# Side-chain edits in a minibinder against an M48 family metallopeptidase

Target, an M48 family metallopeptidase from Bacteroidales (possibly a single domain): MLQKWLRDKLQGYIIDIANRVLPQRMHELEVQHCLYAKKVIVKILRKNILGLCYPGYKTIILSPRIILLPQRYWDTIILHEMAHLKFPHHRKAFWSFLTILLGEDFKLQKDRMDTMMGIFYNYSEFLLK

Starting binder, 63 residues: MSKEEEMDEKVEKLLEKIKNAIESGDYEVLDDTFFDAVAEQLEYMIKNQKTKYLIELFKIIAQ

The predicted pose of the binder on its target:
Amino acid sequence: MLQKWLRDKLQGYIIDIANRVLPQRMHELEVQHCLYAKKVIVKILRKNILGLCYPGYKTIILSPRIILLPQRYWDTIILHEMAHLKFPHHRKAFWSFLTILLGEDFKLQKDRMDTMMGIFYNYSEFLLK
Amino acid sequence: MSKEEEMDEKVEKLLEKIKNAIESGDYEVLDDTFFDAVAEQLEYMIKNQKTKYLIELFKIIAQ
Repeated sequence: MLQKWLRDKLQGYIIDIANRVLPQRMHELEVQHCLYAKKVIVKILRKNILGLCYPGYKTIILSPRIILLPQRYWDTIILHEMAHLKFPHHRKAFWSFLTILLGEDFKLQKDRMDTMMGIFYNYSEFLLK
Repeated sequence: MSKEEEMDEKVEKLLEKIKNAIESGDYEVLDDTFFDAVAEQLEYMIKNQKTKYLIELFKIIAQ
């Protein structure tokens, strides 16, 4: 009960910080790669979903849980969603493009990122709604 | 003492205070001033890649 109160406070702070830092980082990556969305939304997403892209609306949604990872994995997630602005699919052209944006193979980044999120998983469930 | 070392020391003291409050059940010490510090130190940990401290914080809160 009292730990729930502490957890609710932490969730609020994490969302507030994510709303400031994730759009700022995405803007930096947009400028760097000359690839622009129309809108970014920071919103709590379902378990195991860290980002979404709606290519028709050029809108990207990012989970606050992203900020719990080291910042290089923020780039991995953001660039994955930004790549859908050009390739709204997961065929070869998408993966080739994403590899260029990242400077290395996404699957290697994903494996490292999944390991780190596994460490946080049992302790950060209060951010799932 | 560097700025980073000062901020790390503040984080360590904050984590200990949370841990002690949970273990003792004395939550009156967790006032508005404390939560101002939590907000500041959480942002520091996130922006400065203090992943070890973040894991420790969430372990403390999850129990």

The site is a largely helical surface of the target. Leu6, Leu10, Tyr13, Ile14 and Ile17 form a hydrophobic strip that continues through Ile67, Leu68 and Trp74 to Phe120, Tyr123 and Phe126. Polar residues, including Arg7, Arg20 and Gln71, lie alongside. The binder covers this surface mainly with its second and third helices.

None of these binders has been made or tested; their structures and binding effects are predictions. Each candidate is built from the best design so far, called the parent, and compared with it.

## L42Y

Leu42, in the binder's second helix, rests against target Tyr13 and Ile17. L42Y replaces it with a larger, aromatic side chain. Compared with the parent, predicted binding is far weaker.

The candidate cannot be placed reliably on the target, so its contacts are unknown. A space suited to leucine may be unable to accept a rigid ring with a polar tip. Leu42 stays.

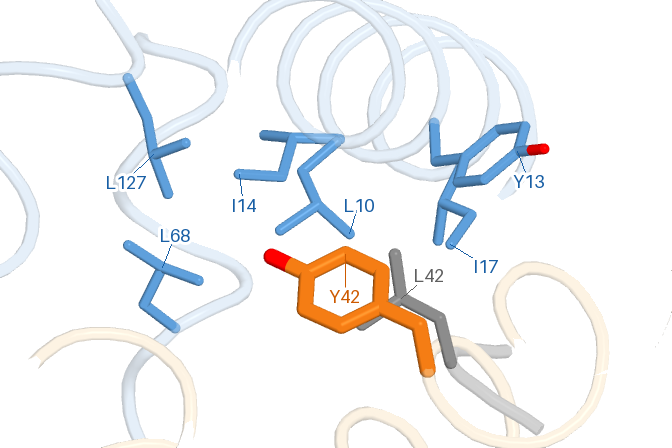
The L42Y edit, with the old side chain in gray, the new one in orange and target residues including Leu10, Tyr13, Ile14 and Ile17 in blue. Throughout, dashed lines are the polar contacts of just the one model drawn; a bond that most other predictions lack is treated as absent in the text.

## E43Y

Binder Glu43, next along the helix, touches target Ile17 and forms a salt bridge with Arg20. With E43Y, predicted affinity decreases relative to the parent.

Tyrosine lies against both target residues but cannot pair charges with Arg20, and binder Thr51 loses contact with target Met116. A bulky ring seems a poor replacement for a flexible polar side chain here. The edit is dropped.

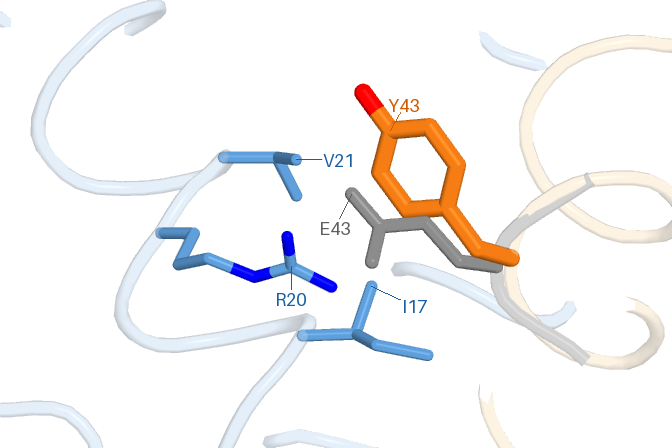
E43Y beside target Ile17, Arg20 and Val21.

## L42T

L42T puts a small, polar residue in place of the leucine that meets target Tyr13 and Ile17. This candidate is predicted to underperform the parent.

Thr42 touches only target Leu10. Threonine probably leaves the hydrophobic space underfilled, and its branched shape is less favorable in a helix. Together with L42Y, this suggests a need for a medium-sized nonpolar side chain. The parent is kept.

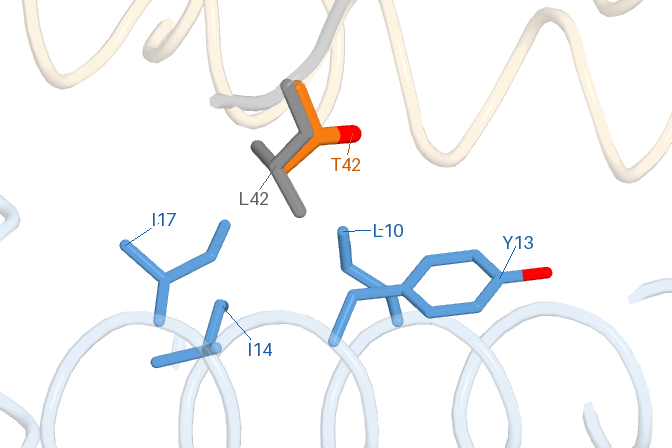
L42T among target Leu10, Tyr13, Ile14 and Ile17.

## K47Y and Q49H

Binder Lys47 sits near the like charge of target Arg20 and makes a backbone hydrogen bond to Gln71. Gln49, in the following binder loop, grazes target Pro70 and Gln71. Against the target, the candidate with K47Y and Q49H is predicted to perform far worse than the parent.

No dependable bound arrangement emerges. The new rings may crowd the turn, but neither edit can be singled out, and both are discarded.

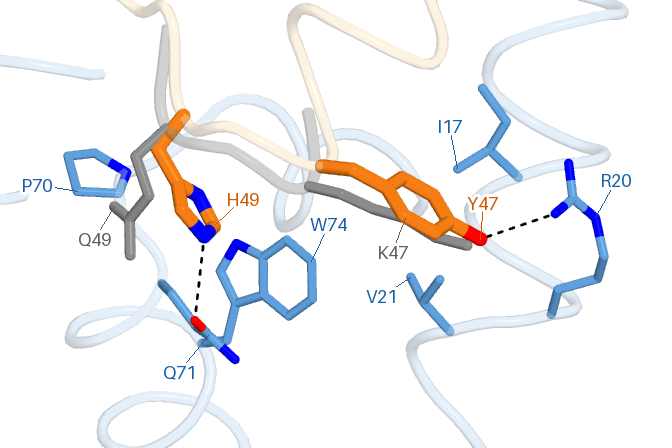
K47Y and Q49H with target Arg20, Pro70, Gln71 and Trp74.

## E43Y and L57K

E43Y again replaces the partner of target Arg20, while L57K alters a third-helix leucine that contacts target Leu10. In the model, this pair fares far worse than the parent.

The binder's placement is too uncertain to read contacts from. Because E43Y alone costs less, L57K probably adds to the damage, plausibly by bringing a charge into hydrophobic packing. Neither edit is retained.

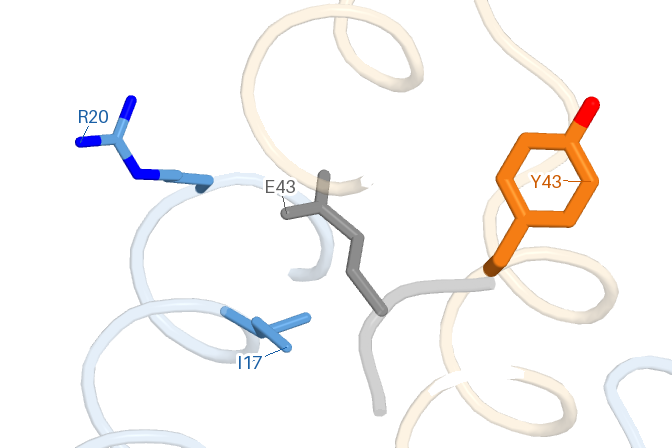
E43Y near target Ile17 and Arg20.

## A39Y

Ala39, in the binder's second helix, touches only target Tyr13. Compared with the parent, A39Y gives stronger predicted binding.

Tyr39 lies against target Tyr13, Asp16 and Ile17 and hydrogen-bonds to Asp16 and Arg20. Its ring apparently covers nonpolar surface while carrying a hydroxyl out to the charged border. This seems to outweigh the loss of a backbone hydrogen bond from binder Phe35 to target Tyr13. The candidate becomes the parent.

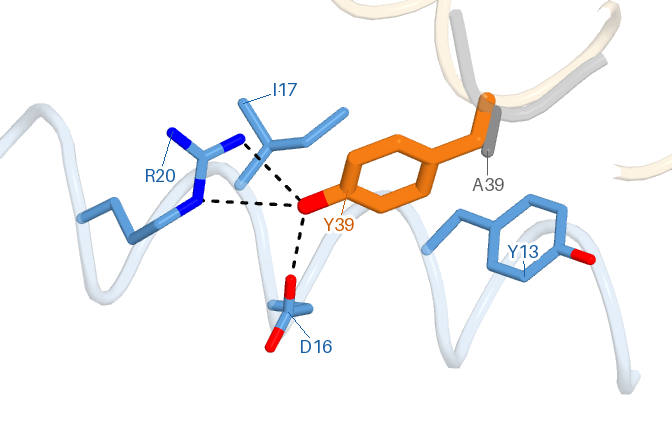
A39Y with target Tyr13, Asp16, Ile17 and Arg20.

## I61L

In this parent, third-helix Ile61 contacts target Leu6, Leu10 and Phe126, and its backbone hydrogen-bonds to Arg7. With I61L, predicted affinity roughly matches that of the parent.

Leucine keeps the same nonpolar partners, although the backbone bonds from binder positions 61 and 62 to target Arg7 disappear. Either isomer appears to supply adequate packing. With no clear gain, Ile61 stays.

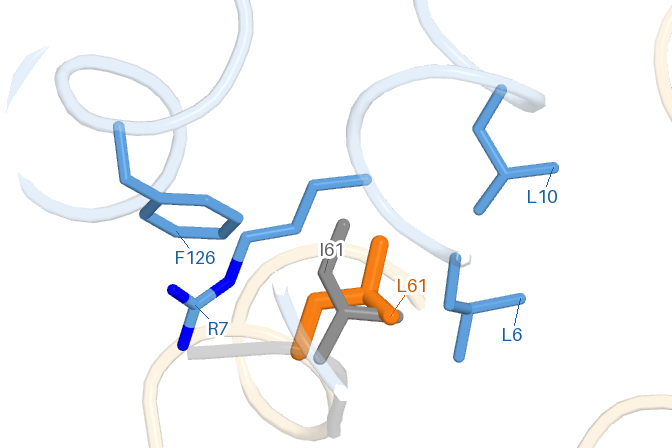
I61L beside target Leu6, Arg7, Leu10 and Phe126.

## E43Q and K59R

E43Q neutralizes the glutamate paired with target Arg20, and K59R replaces a third-helix lysine resting on target Tyr123. The pair is predicted to do about as well as the parent.

Gln43 touches target Ile17, Arg59 keeps the Tyr123 contact, and nearby packing shifts, with binder Leu42 gaining target Leu10 and Ile14. The salt bridge therefore seems dispensable, though these other changes could mask a cost. Neither edit is carried forward.

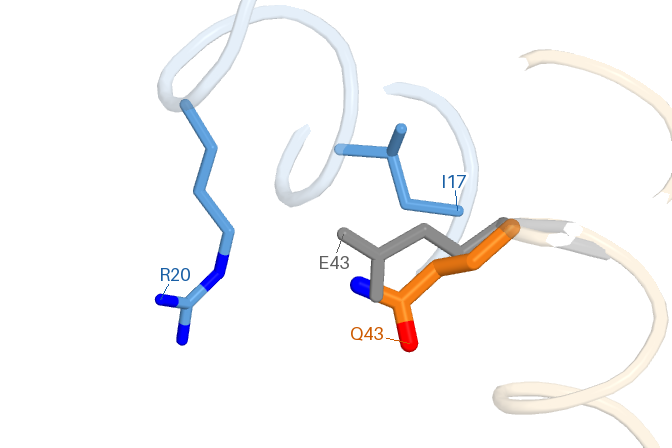
E43Q next to target Ile17 and Arg20.

## Y39L and L54I

Y39L removes the tyrosine that hydrogen-bonds to target Asp16 and Arg20. L54I reshapes a third-helix side chain touching target Phe120. Against the target, this candidate is expected to perform far worse than the parent.

Leu39 still meets target Tyr13 and Ile17 but offers no hydroxyl, while Ile54 stays on Phe120. Binder Ala62 also loses its backbone bond to target Arg7. The missing polar contacts are a plausible cause, but L54I may contribute. Both edits are dropped.

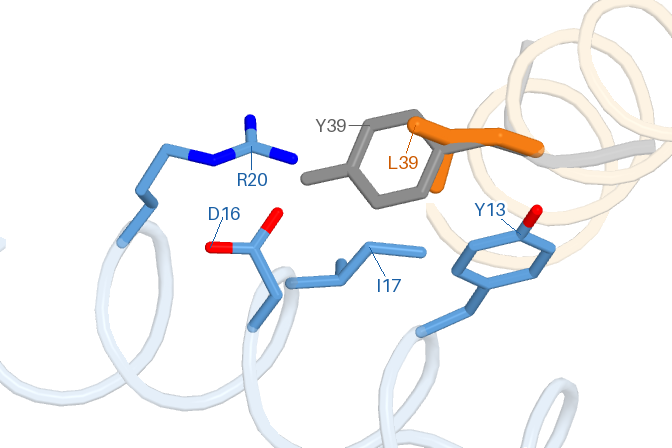
Y39L with target Tyr13, Asp16, Ile17 and Arg20.

## Q63V

Gln63, at the binder's C terminus, only brushes target Gln3 in this parent. In the model, Q63V performs on par with the parent.

Valine makes glancing contact with target Gln3 and Arg7. Such a lightly engaged chain end probably contributes little with either side chain. Gln63 remains.

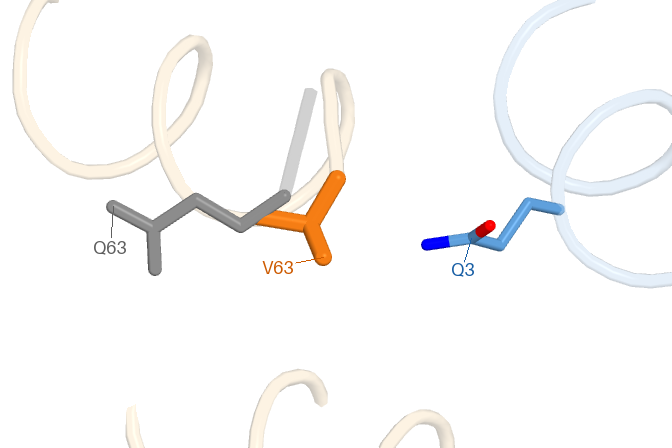
Q63V near target Gln3.

## F58E

Phe58, in the binder's third helix, nestles among target Ile14, Leu68, Phe120, Tyr123, Ser124 and Phe126. Compared with the parent, F58E gives weaker predicted binding.

Glu58 touches target Tyr123 and Leu127 and hydrogen-bonds to the backbone of Ser124, but gives up most of the ring's packing. The new bond probably cannot repay the cost of putting a charge in a nonpolar pocket. Phe58 is kept.

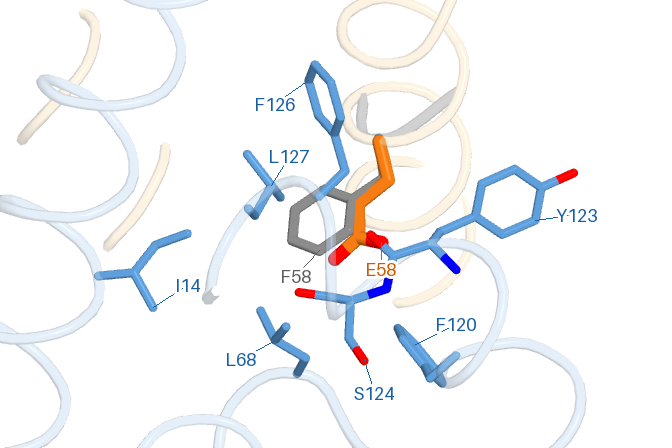
F58E among target Ile14, Leu68, Phe120, Tyr123, Ser124 and Leu127.

## Q49K and A62L

Binder Gln49 lightly touches target Pro70 and Gln71. Ala62, ending the binder's third helix, contacts target Tyr123 and makes a backbone hydrogen bond to Arg7. With Q49K and A62L, predicted affinity falls far below that of the parent.

Lys49 finds no lasting partner. Leu62 adds contact with target Phe126 but loses the Arg7 bond. Either edit could be responsible, and neither is retained.

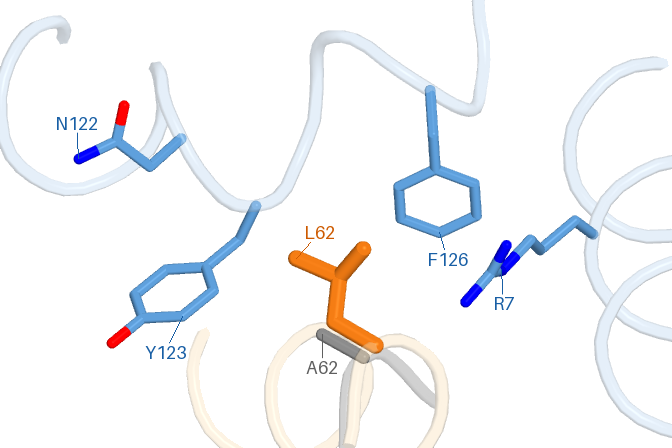
A62L beside target Arg7, Asn122, Tyr123 and Phe126.

## N20D and K47L

Asn20, in the binder's first helix, has no consistent contact with the target. Binder Lys47 lies near target Arg20 and bonds through its backbone to Gln71. Together, N20D and K47L are predicted to roughly match the parent.

Asp20 remains unengaged, while Leu47 keeps the backbone bond and removes the like-charge pairing. That repulsion is probably minor, since relieving it brings no evident benefit here. The parent is unchanged.

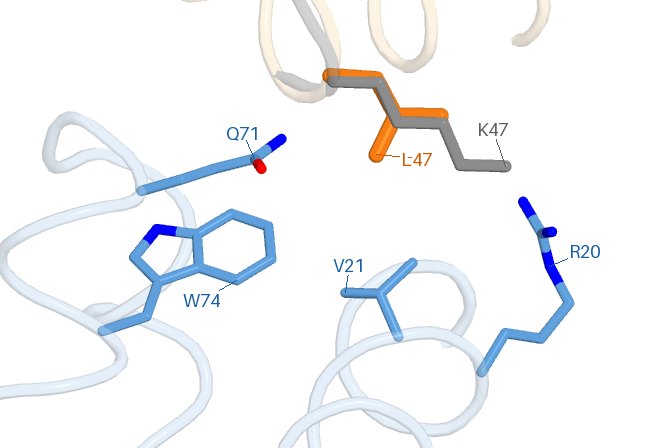
K47L with target Arg20, Val21, Gln71 and Trp74.

## F58Y

F58Y adds a hydroxyl to the ring seated among target Ile14, Leu68, Phe120 and their neighbors. Against the target, this candidate is predicted to perform worse than the parent.

Tyr58 keeps target Leu68, Phe120 and Tyr123 and gains Leu127, but loses Ile14, Ser124 and Phe126. The binder's backbone bonds to target Arg7 and Gln71 also vanish. As with glutamate, the pocket seems to resist a polar group. Phe58 stays.

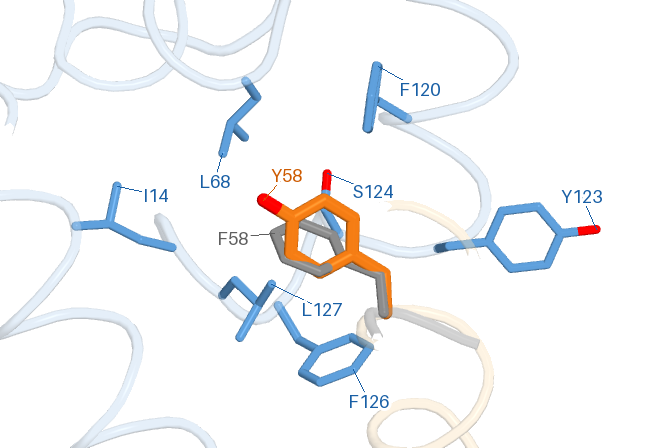
F58Y among target Ile14, Leu68, Phe120, Tyr123, Phe126 and Leu127.

## Y39N

Y39N substitutes a short amide for the tyrosine that spans target Tyr13, Asp16, Ile17 and Arg20. In the model, it fares worse than the parent.

Asn39 touches only target Tyr13. Although asparagine can form hydrogen bonds, it is apparently too short to reach the charged pair, and it covers less nonpolar surface. Tyr39 is retained.

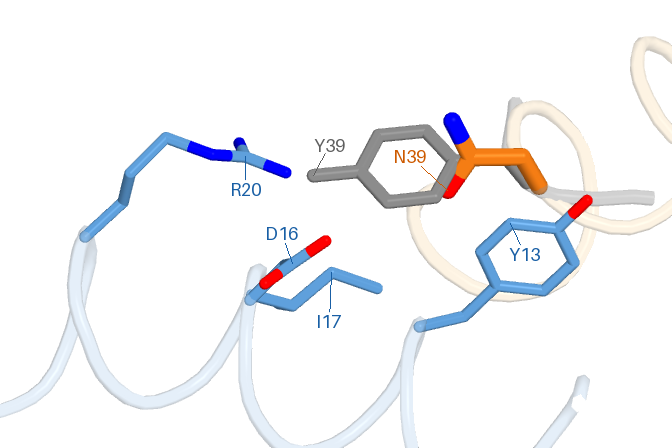
Y39N beside target Tyr13, Asp16, Ile17 and Arg20.

## I46D

Ile46, late in the binder's second helix, fits against target Ile17, Ile67 and Trp74. Compared with the parent, I46D gives far weaker predicted binding.

The model yields no trustworthy complex. Aspartate would presumably have to shed water to enter this hydrophobic patch, with no charged partner there in return. The edit is discarded.

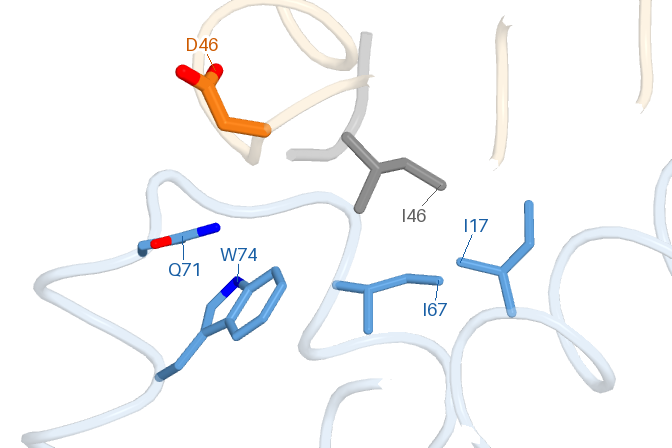
I46D superimposed on the parent's pose, with target Ile17, Ile67, Gln71 and Trp74.

## Q49D

Q49D places a shorter, acidic side chain in the binder loop, where glutamine skims target Pro70 and Gln71. Predicted affinity increases relative to the parent.

Asp49 settles against both residues and hydrogen-bonds to the backbone and side chain of target Gln71. A short hydrogen-bond acceptor seems to suit this spot, which would fit the absence of lasting contact with lysine. Although binder Ile61 loses contact with target Leu6, the candidate becomes the parent, carrying A39Y and Q49D.

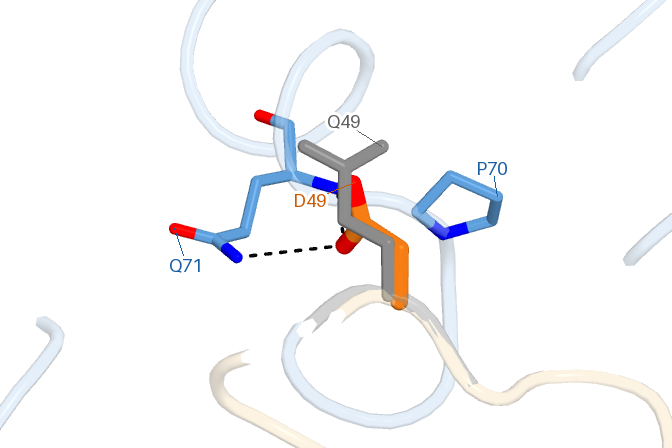
Q49D next to target Pro70 and Gln71.

## F35M and V38L

In the binder's second helix, Phe35 contacts target Trp5, Leu6 and Lys9, while Val38 touches target Tyr13. The candidate with F35M and V38L is predicted to outperform the parent.

Met35 keeps the ring's partners and adds target Tyr13, which Leu38 also touches. Binder Ile61 regains target Leu6. Flexible methionine and larger leucine may fit more closely around Tyr13, but their contributions cannot be separated. Both edits are carried forward.

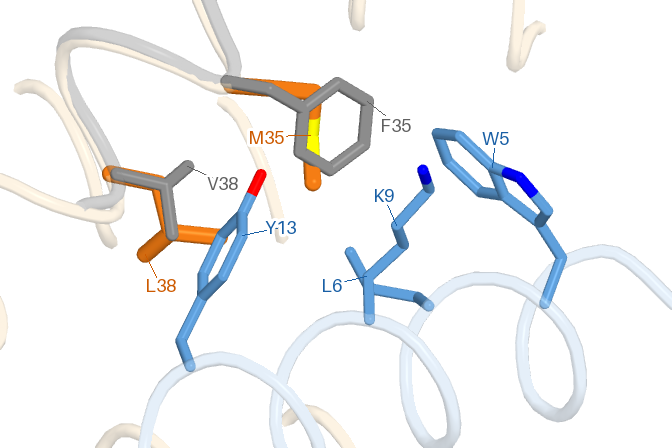
F35M and V38L with target Trp5, Leu6, Lys9 and Tyr13.

## F35M, V38L, A39Y and Q49D together

The best design overall carries these four edits. It is predicted to bind far better than the starting binder, and its interface is modelled with confidence.

Final binder: MSKEEEMDEKVEKLLEKIKNAIESGDYEVLDDTFMDALYEQLEYMIKNDKTKYLIELFKIIAQ

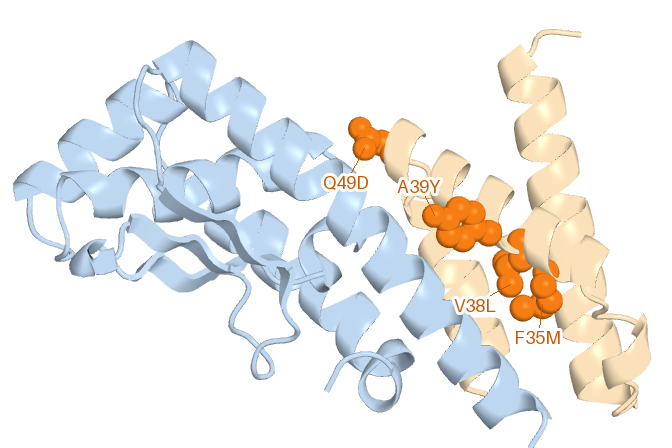
The whole final complex, with the target in pale blue, the binder in pale orange and side chains that differ from the start as orange spheres.

## What this target wants from a binder

The predictions favor a closely fitted hydrophobic center. The binder does best with a medium-sized aliphatic residue at 42 against target Leu10, Tyr13 and Ile17, isoleucine at 46 against Ile67 and Trp74, and phenylalanine at 58 in the pocket lined by Leu68, Phe120 and Tyr123. Binder position 57 probably needs to stay nonpolar too, and Met35 with Leu38 is favored as a pair around target Tyr13.

At the border, the predictions favor hydrogen-bonding side chains of suitable reach: tyrosine at binder position 39 for target Asp16 and Arg20, and aspartate at 49 for target Gln71. The binder's C terminus appears tolerant, as do the conservative edits tried at 43, 59 and 61.

The models argue against charges or hydroxyls in the hydrophobic center, a ring or a small polar residue at 42, tyrosine at 43 and a shorter side chain at 39.